# A minibinder on the helical face of UreF

The binder covers a largely helical surface of the urease accessory protein UreF from Citrobacter, where aliphatic and aromatic side chains lie among scattered charges. It is a 63-residue minibinder built from three helices.

Target sequence: MVYNRQTLKQYVCTALLQAAKCDAVAQIQTMRACRSNRLNELISIDNDLISRKLSPEPRLMTQRMGKKITELSAAIYPDPVFNWWLEQIRQGTVVGTYPVSHGLLMSHLDLDEDAMLAMHFYGVAMTILSAAQRLMRITHLDSQKILAEVTSLFPDYAEMALNTRPEEMSSFSPMIDILAAVHVDAHVRLFMN

Starting binder sequence: MRVLDRMFEALPKVTEEFAEFLAEERGLTVDELYDRSEEVFGPGGSSAGRAFSFFLFLLYYVD

A model of the two together, with the target as the first chain:
């Protein structure tokens, strides 16, 4: 199964490259806007990012997660920025994508750009590897080996994101469609309602 | 791997805060939420992988 592990690693690396040239760019812009007290820029960053999401499933997933992380942040943390962002989402001014909403939270936590991007890249890799373990019969050991290998590449993906201008953001690939299909599980929602 | 160290210090704290809030709202314990996340994602191998799977579970699967 060495061939299948290398193919899976290449798929993960492709997804990380796409994230580096899209989601990560938006997160960097978000953190910088927060640091400069230019919160209204988040509106244009979010609208630009969602315009790059060409398939319905990635658009729905990023919107659901972004709204959820914002709702939780607003309920838990005293900073009024989260209520402001939640209001923009509820009014329809923005969709509230996950990368922008995540970047807002990371800015509140006073993390640096590298740590924020590493969290996002780790999430992309883990989501794919978890799906592969369920769907492709890839062993847990193989997944952990791939994760360690791609984690060592995170500085390279961060550098790509830092060197990508906002107007150069790539369109998002259909890989999110696979992730959305894996994570849509009605029986789990039934237990949690 | 200094970046990963900073990442893994922040993620568990945020995840725990989110989990505690959601558990209280749902009349559950944090352990019950965690058990549900393992039903969805399977048992994680590393503590970092488990923390992130749980974080993702709280955001997507808990209404």
């Amino acid at each position: 199964m060495v061939y299948n592990r290398q193919t899976l690693k290449q798929y993960v690396c492709t997804a990380l490259l796409q994230a580096a040239k899209c989601d990560a760019v938006a997160q960097i812009q978000t953190m910088r806007a927060c640091r400069s007290n230019r919160l209204n820029e988040l509106i244009s960053i979010d609208n630009d990012l969602i315009s790059r999401k060409l398939s319905p499933e990635p658009r729905l997933m990023t919107q659901r997660m972004g709204k959820k992380i914002t709702e939780l942040s607003a309920a838990i943390y005293p900073d009024p920025v989260f209520n402001w962002w939640l209001e923009q989402i509820r009014q329809g001014t923005v969709v509230g994508t996950y990368p922008v909403s995540h970047g807002l939270l990371m800015s509140h936590l006073d993390l640096d750009e590298d740590a924020m991007l590493a969290m996002h890249f780790y999430g992309v890799a883990m989501t794919i590897l978890s799906a592969a373990q369920r769907l492709m019969r890839i062993t847990h050991l193989d997944s952990q080996k791939i994760l360690a290998e791609v984690t060592s590449l995170f500085p390279d993906y961060a550098e790509m994101a830092l060197n990508t201008r906002p107007e150069e953001m790539s369109s998002f690939s259909p890989m999110i469609d696979i992730l959305a299909a894996v994570h849509v599980d009605a029986h789990v929602r039934l237990f949690m309602n | 791997m200094r970046v990963l160290d900073r990442m893994f210090e922040a993620l568990p704290k945020v995840t725990e805060e989110f989990a505690e809030f959601l558990a209280e709202e749902r009349g559950l314990t944090v352990d019950e939420l965690y058990d549900r996340s393992e039903e969805v994602f399977g048992p994680g191998g590393s503590s970092a992988g488990r923390a992130f799977s749980f974080f993702l579970f709280l955001l997507y699967y808990v209404d």

All structures and binding effects described here come from computation, and none should be taken as an experimental result. Mutations are always in the binder, and each mutant is compared with the baseline, the best design up to that point.

## The third helix, the tail and the surface around UreF Leu72

L56F with Y61Q is predicted to diminish binding. Phe56 settles against the target's Met65, which the leucine only grazed. In the binder's tail, however, Tyr61 lay against UreF His183 and hydrogen-bonded to its backbone, whereas glutamine merely brushes UreF Val188. The cost could come from that loss or from the bulkier ring at 56.

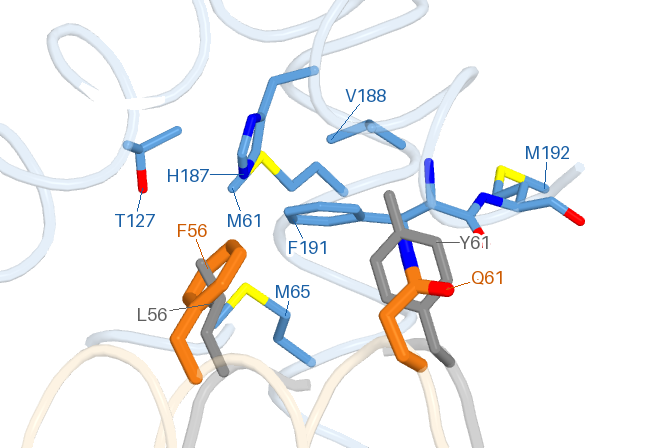
Y61Q and L56F near UreF Met65, Thr127 and Val188, with old side chains gray, new ones orange and target residues blue. Dashes in these pictures mark polar contacts in a single prediction; only those that persist from model to model count as bonds in the text.

E17M together with L59R is predicted to diminish binding sharply, and the mutant cannot be placed reliably on the target. Binder Glu17 hydrogen-bonded to UreF Tyr77, a role methionine is poorly equipped for. Binder Leu59 nestled against the target's Met65, Ile69 and Tyr98, a greasy site that would probably resist a charged arginine.

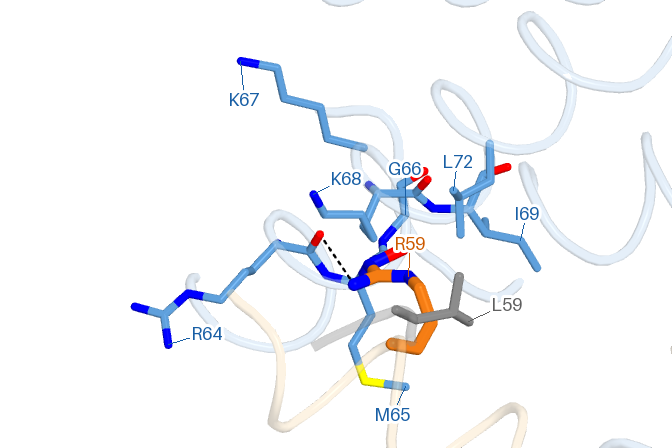
L59R beside UreF Met65, Lys68 and Ile69.

F57Y and Y61F leave predicted binding essentially unchanged, so the starting design stays. Position 57 has no persistent partner with either ring. Phe61 gives up the tyrosine's hydrogen bond and packing at UreF His183, which suggests that these are dispensable and makes their loss a weaker explanation for the Y61Q mutant.

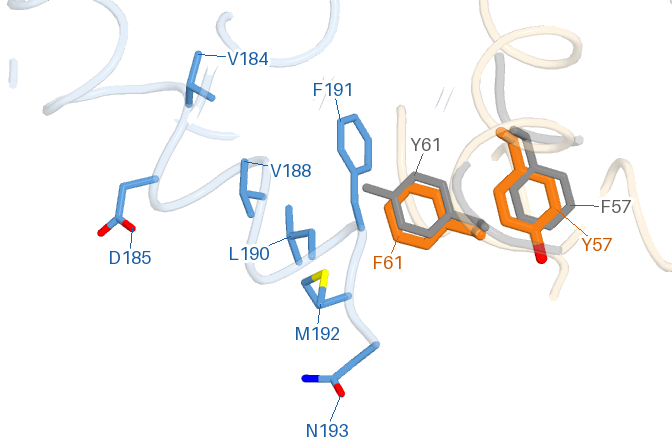
Y61F and F57Y near UreF Val184, Val188 and Phe191.

Pairing F18L with Y61F is predicted to diminish binding greatly, leaving no trustworthy model of the complex. Phe18, on the binder's first helix, reached into a hydrophobic cluster of UreF Ile69, Leu72, Ile76, Tyr77 and Leu105. Since Y61F was tolerated in the previous mutant, suspicion falls on F18L: leucine may be too small to fill the site.

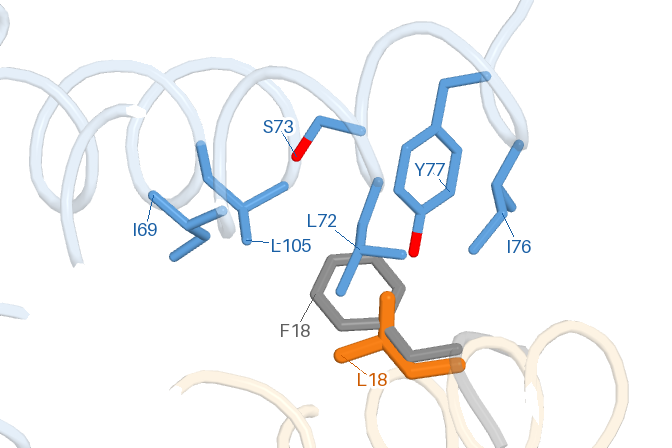
F18L among UreF Ile69, Leu72, Ile76, Tyr77 and Leu105.

F21L plus L22Q is predicted to diminish binding. The Phe21 ring spanned the target's Leu72, Ala75 and Ile76, and leucine no longer reaches Ala75. Gln22 still touches UreF Leu72, but brings a polar amide to a nonpolar partner. Binder Glu17 also shifts its packing from UreF Tyr77 to Ile76, and binder Gly45 loses its backbone hydrogen bond to UreF His140. Poorer hydrophobic coverage is a plausible cause.

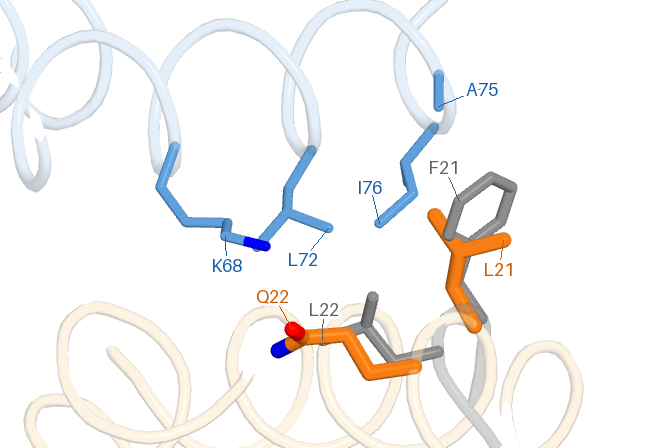
F21L and L22Q facing UreF Leu72, Ala75 and Ile76.

The combination of A10V and Y60Q is predicted to boost binding. Valine keeps the alanine's contact with UreF Leu111 and offers it more hydrocarbon. Tyr60 leaned on the target's His183, while Gln60 lies against its Met61 and Met65, next to the site holding binder Leu59. Either change could account for the gain, and both enter the new baseline.

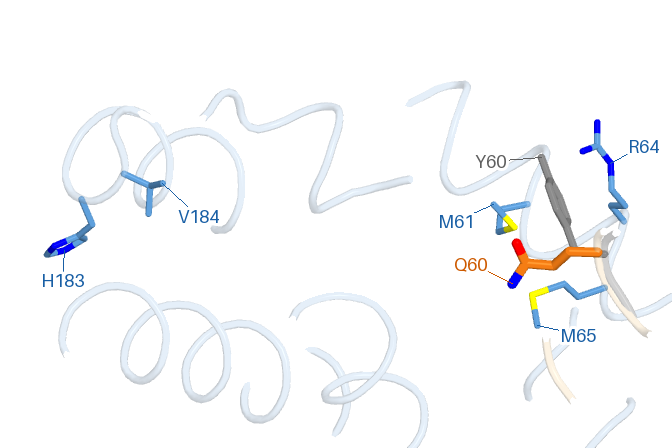
Y60Q with UreF Met61, Met65 and His183.

With F55L and L58R, the prediction is for greatly diminished binding and no dependable docking. Binder Phe55 only skimmed UreF Ile69 and Tyr98, and binder Leu58 only skimmed UreF Lys68, so lost contacts hardly explain so large an effect. Arginine may be repelled by that lysine, or the original residues may support the binder's own fold.

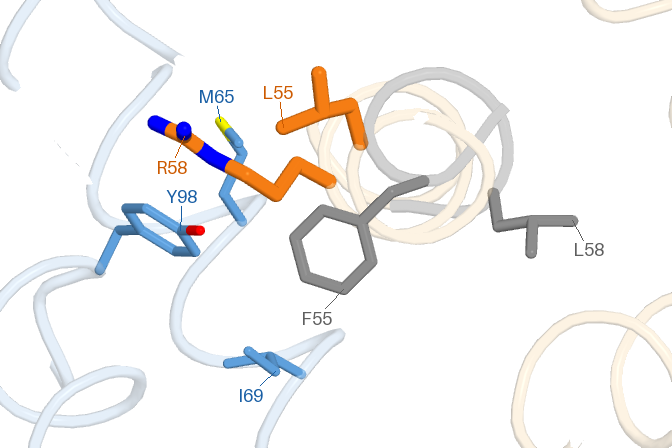
L58R and F55L, superimposed on the baseline's pose, near UreF Met65, Ile69 and Tyr98.

## The patch around UreF Tyr122 and its flanks

L22F with F52G is predicted to diminish binding severely. Phe52, on the third helix, covered the target's Tyr122, Gly123 and Met126; glycine leaves them without that cover and may also loosen the helix. Phe22 retains UreF Leu72 and adds Lys68. Elsewhere, binder Met7 reaches UreF Ala118, binder Gly49 forms a backbone hydrogen bond to UreF Tyr122, and binder Arg26 leaves the like charge of UreF Lys68. These apparent gains make the emptied site at 52 the likelier problem.

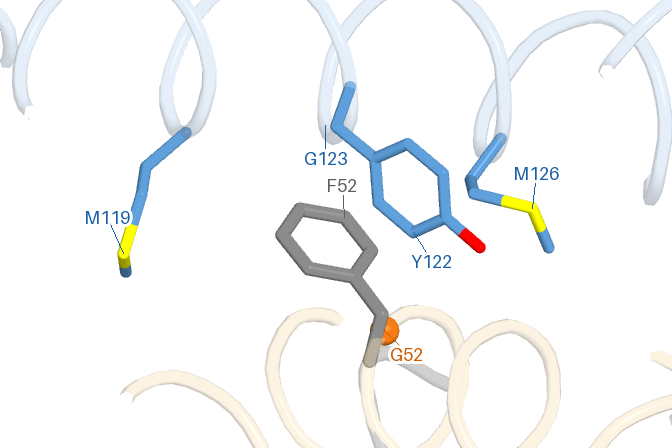
F52G opposite UreF Met119, Tyr122, Gly123 and Met126.

A steep predicted drop in binding follows M7K with F18G, and the binder's placement becomes uncertain. Met7 rested on UreF Met119 and Tyr122, where lysine would introduce a charge. Glycine at 18 removes the whole ring from the cluster around UreF Ile69 and Leu72. That agrees with the F18L mutant, although the two mutations here cannot be separated.

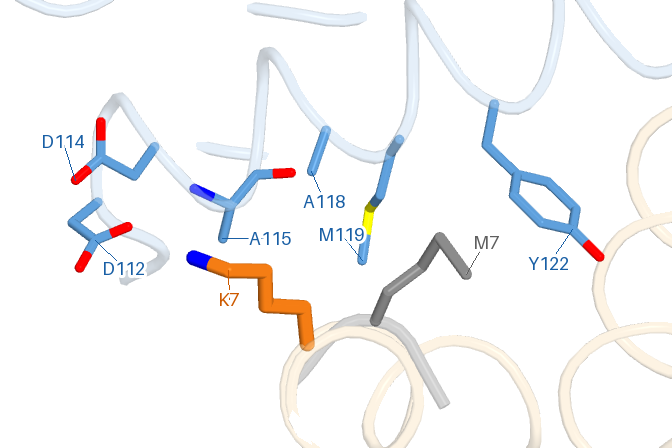
M7K near UreF Ala118, Met119 and Tyr122.

L58Q and Q60N together are predicted to diminish binding markedly. Gln58 remains at the fringe of UreF Lys68, as leucine was. Asn60, a methylene shorter than glutamine, keeps UreF Met65 but loses Met61, and binder Glu17 stops packing against UreF Tyr77. These changes seem small for the outcome. Asparagine is a poor helix former and Leu58 may have a structural role, so the third helix itself could be suffering.

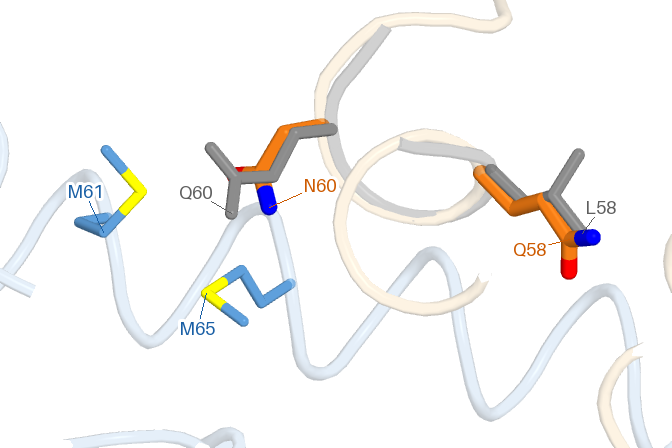
Q60N and L58Q with UreF Met61 and Met65.

## The loop and second helix

G44Q with G45D has no appreciable effect on predicted binding. Gly44 only grazed UreF His140, and Gln44 now lies against UreF Met126. Asp45 hydrogen-bonds to His140, as the glycine backbone did, and also meets UreF Gln144. The binder's Glu17, Phe18 and Leu22 pick up the target's Ile76, Leu105 and Lys68, respectively. The added contact may be offset by the loss of glycine's conformational freedom, and the baseline is kept.

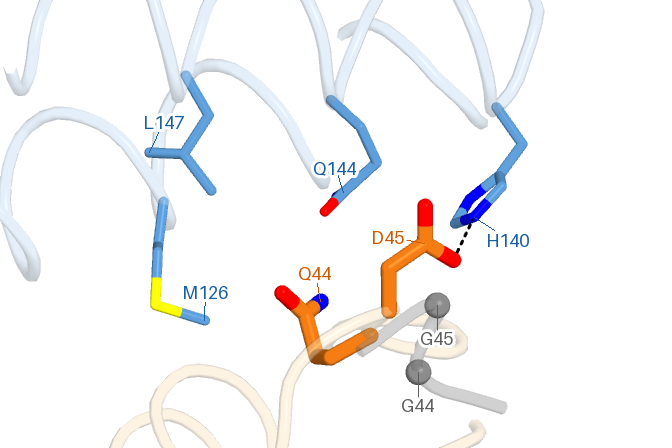
G45D and G44Q beside UreF Met126, His140 and Gln144.

Predicted binding holds about level with V40I and D63E. Val40 was only loosely near UreF Arg134, while Ile40 makes a backbone hydrogen bond to it. The terminal acid stays marginal to UreF Lys68 at either length. New packing of binder Met7, Phe8 and Tyr61 on UreF Ala118, Tyr122 and His183, respectively, brings no net benefit. Neither conservative change is carried forward.

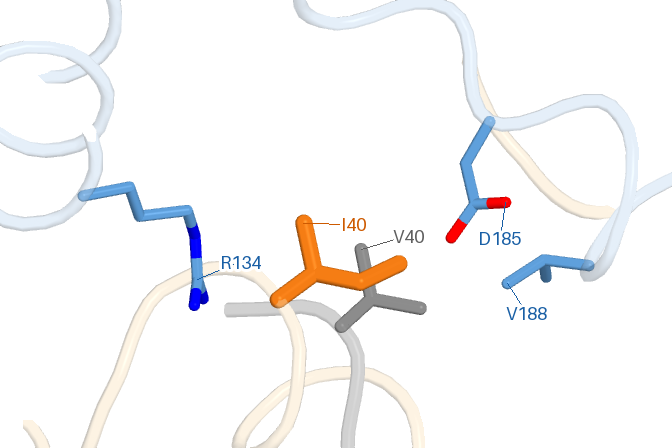
V40I near UreF Arg134, Asp185 and Val188.

## Across the UreF Leu72 and Tyr122 patches

F21Y combined with F52M is predicted to boost binding. Tyr21 preserves the ring's contacts with UreF Leu72, Ala75 and Ile76. Met52 keeps the target's Tyr122, Gly123 and Met126 and extends to Met119, perhaps because a flexible chain follows this surface better than a rigid ring. Binder Ala48 now packs against UreF Tyr122, binder Gly49 makes a backbone hydrogen bond to it, and binder Phe18 gains UreF Leu105. The Gly49 bond also appeared in the F52G mutant, so it is probably insufficient alone. Both mutations join the baseline, with their separate contributions unresolved.

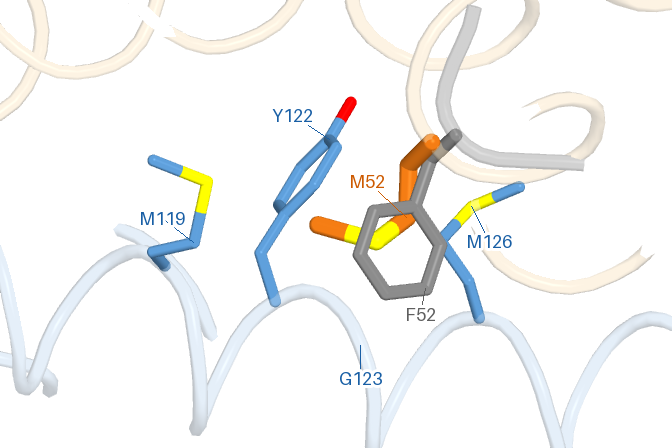
F52M against UreF Met119, Tyr122, Gly123 and Met126.

For L11E with F41Y, binding is predicted to diminish. Glu11 still contacts UreF Met119, but places a carboxylate where leucine offered a hydrophobic match. Tyr41 packs against UreF Ser130, which phenylalanine scarcely reached, and against UreF Phe191. The cost of stripping water from the glutamate may outweigh that extra contact.

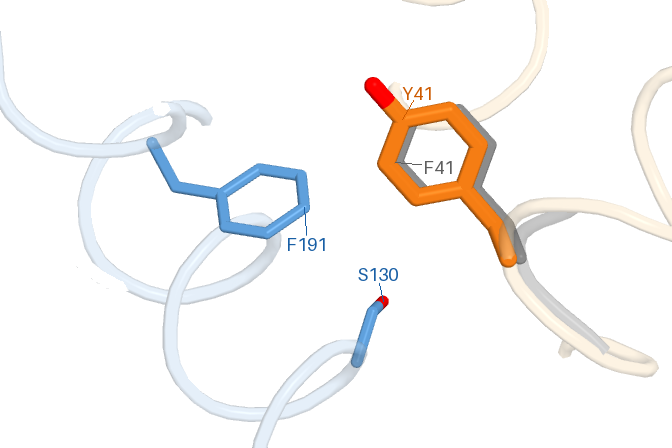
F41Y with UreF Ser130 and Phe191.

Y21D and L59Y are predicted to diminish binding drastically, with no convincing bound arrangement. Aspartate replaces the ring covering UreF Leu72, Ala75 and Ile76 with a short, charged group. Tyrosine may be too large for the space that Leu59 occupied among UreF Met65, Lys68, Ile69 and Tyr98. Either could be enough to upset the interface.

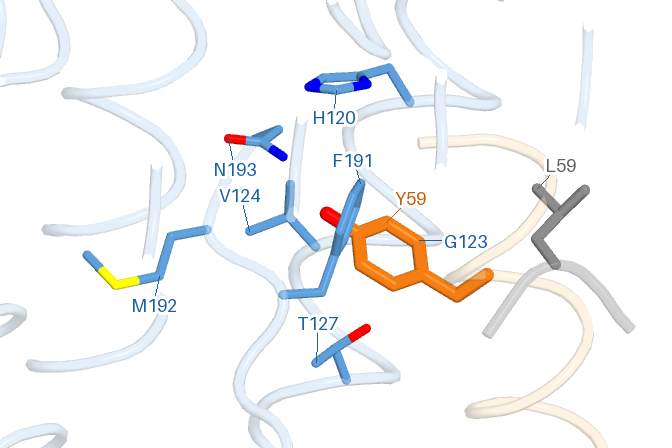
L59Y, overlaid on the baseline's pose, with UreF Gly123, Val124, Thr127 and Phe191.

Y21M with L22K is predicted to diminish binding by a wide margin. Met21 holds UreF Ala75 and Ile76 but loses Leu72. Lys22 still touches that leucine, while bringing a positive charge close to UreF Lys68, just as binder Arg26 moves away from it. Binder Ala48 loses UreF Tyr122, though binder Leu4 and Glu17 gain UreF Phe154 and Ile76. Repulsion and the missing aromatic ring are both reasonable explanations.

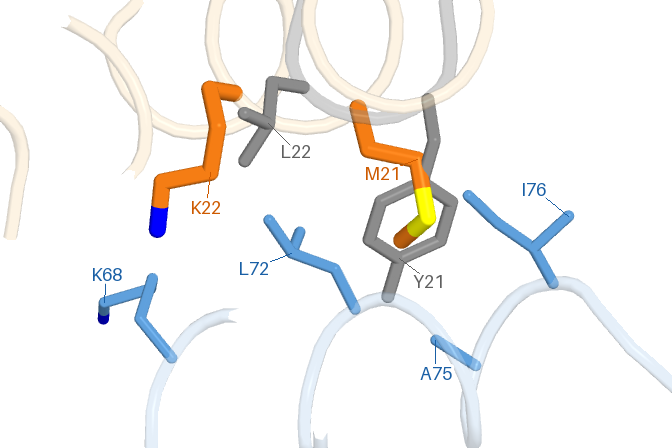
Y21M and L22K near UreF Lys68, Leu72, Ala75 and Ile76.

## The resulting complex

The best design carries A10V, F21Y, F52M and Y60Q. Together they are predicted to boost binding greatly over the starting design, and the interface is modelled with confidence.

Final binder sequence: MRVLDRMFEVLPKVTEEFAEYLAEERGLTVDELYDRSEEVFGPGGSSAGRAMSFFLFLLQYVD

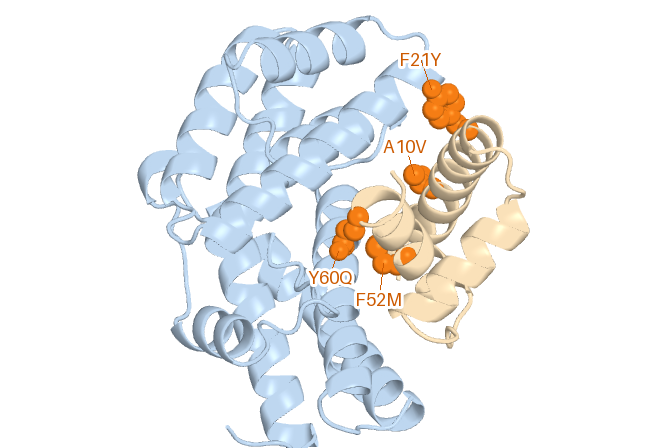
The whole final complex, with UreF pale blue, the binder pale orange and side chains that differ from the start as orange spheres.

## What UreF asks of a binder

The predictions favor well-fitted hydrophobic coverage, though paired mutations make each positional preference an inference. Around UreF Ile69, Leu72 and Ile76, they favor phenylalanine at binder position 18, an aromatic ring at 21 and leucine at 22, with Glu17 hydrogen-bonding to UreF Tyr77. The site formed by the target's Met65, Ile69 and Tyr98 suits leucine at 59, and glutamine at 60 reaches the adjoining UreF Met61.

Along UreF Leu111, Met119 and Tyr122, the favored binder residues are nonpolar: Met7, Val10, Leu11 and Met52. The binder's Phe55 and Leu58 are worth keeping despite their light contact, whereas extra contacts from positions 40, 44 and 45 bring no predicted gain.

The changes to avoid are charges against the hydrophobic patches, smaller side chains at 18 or 21, glycine at 52, a bulky residue at 59 and added positive charge beside UreF Lys68.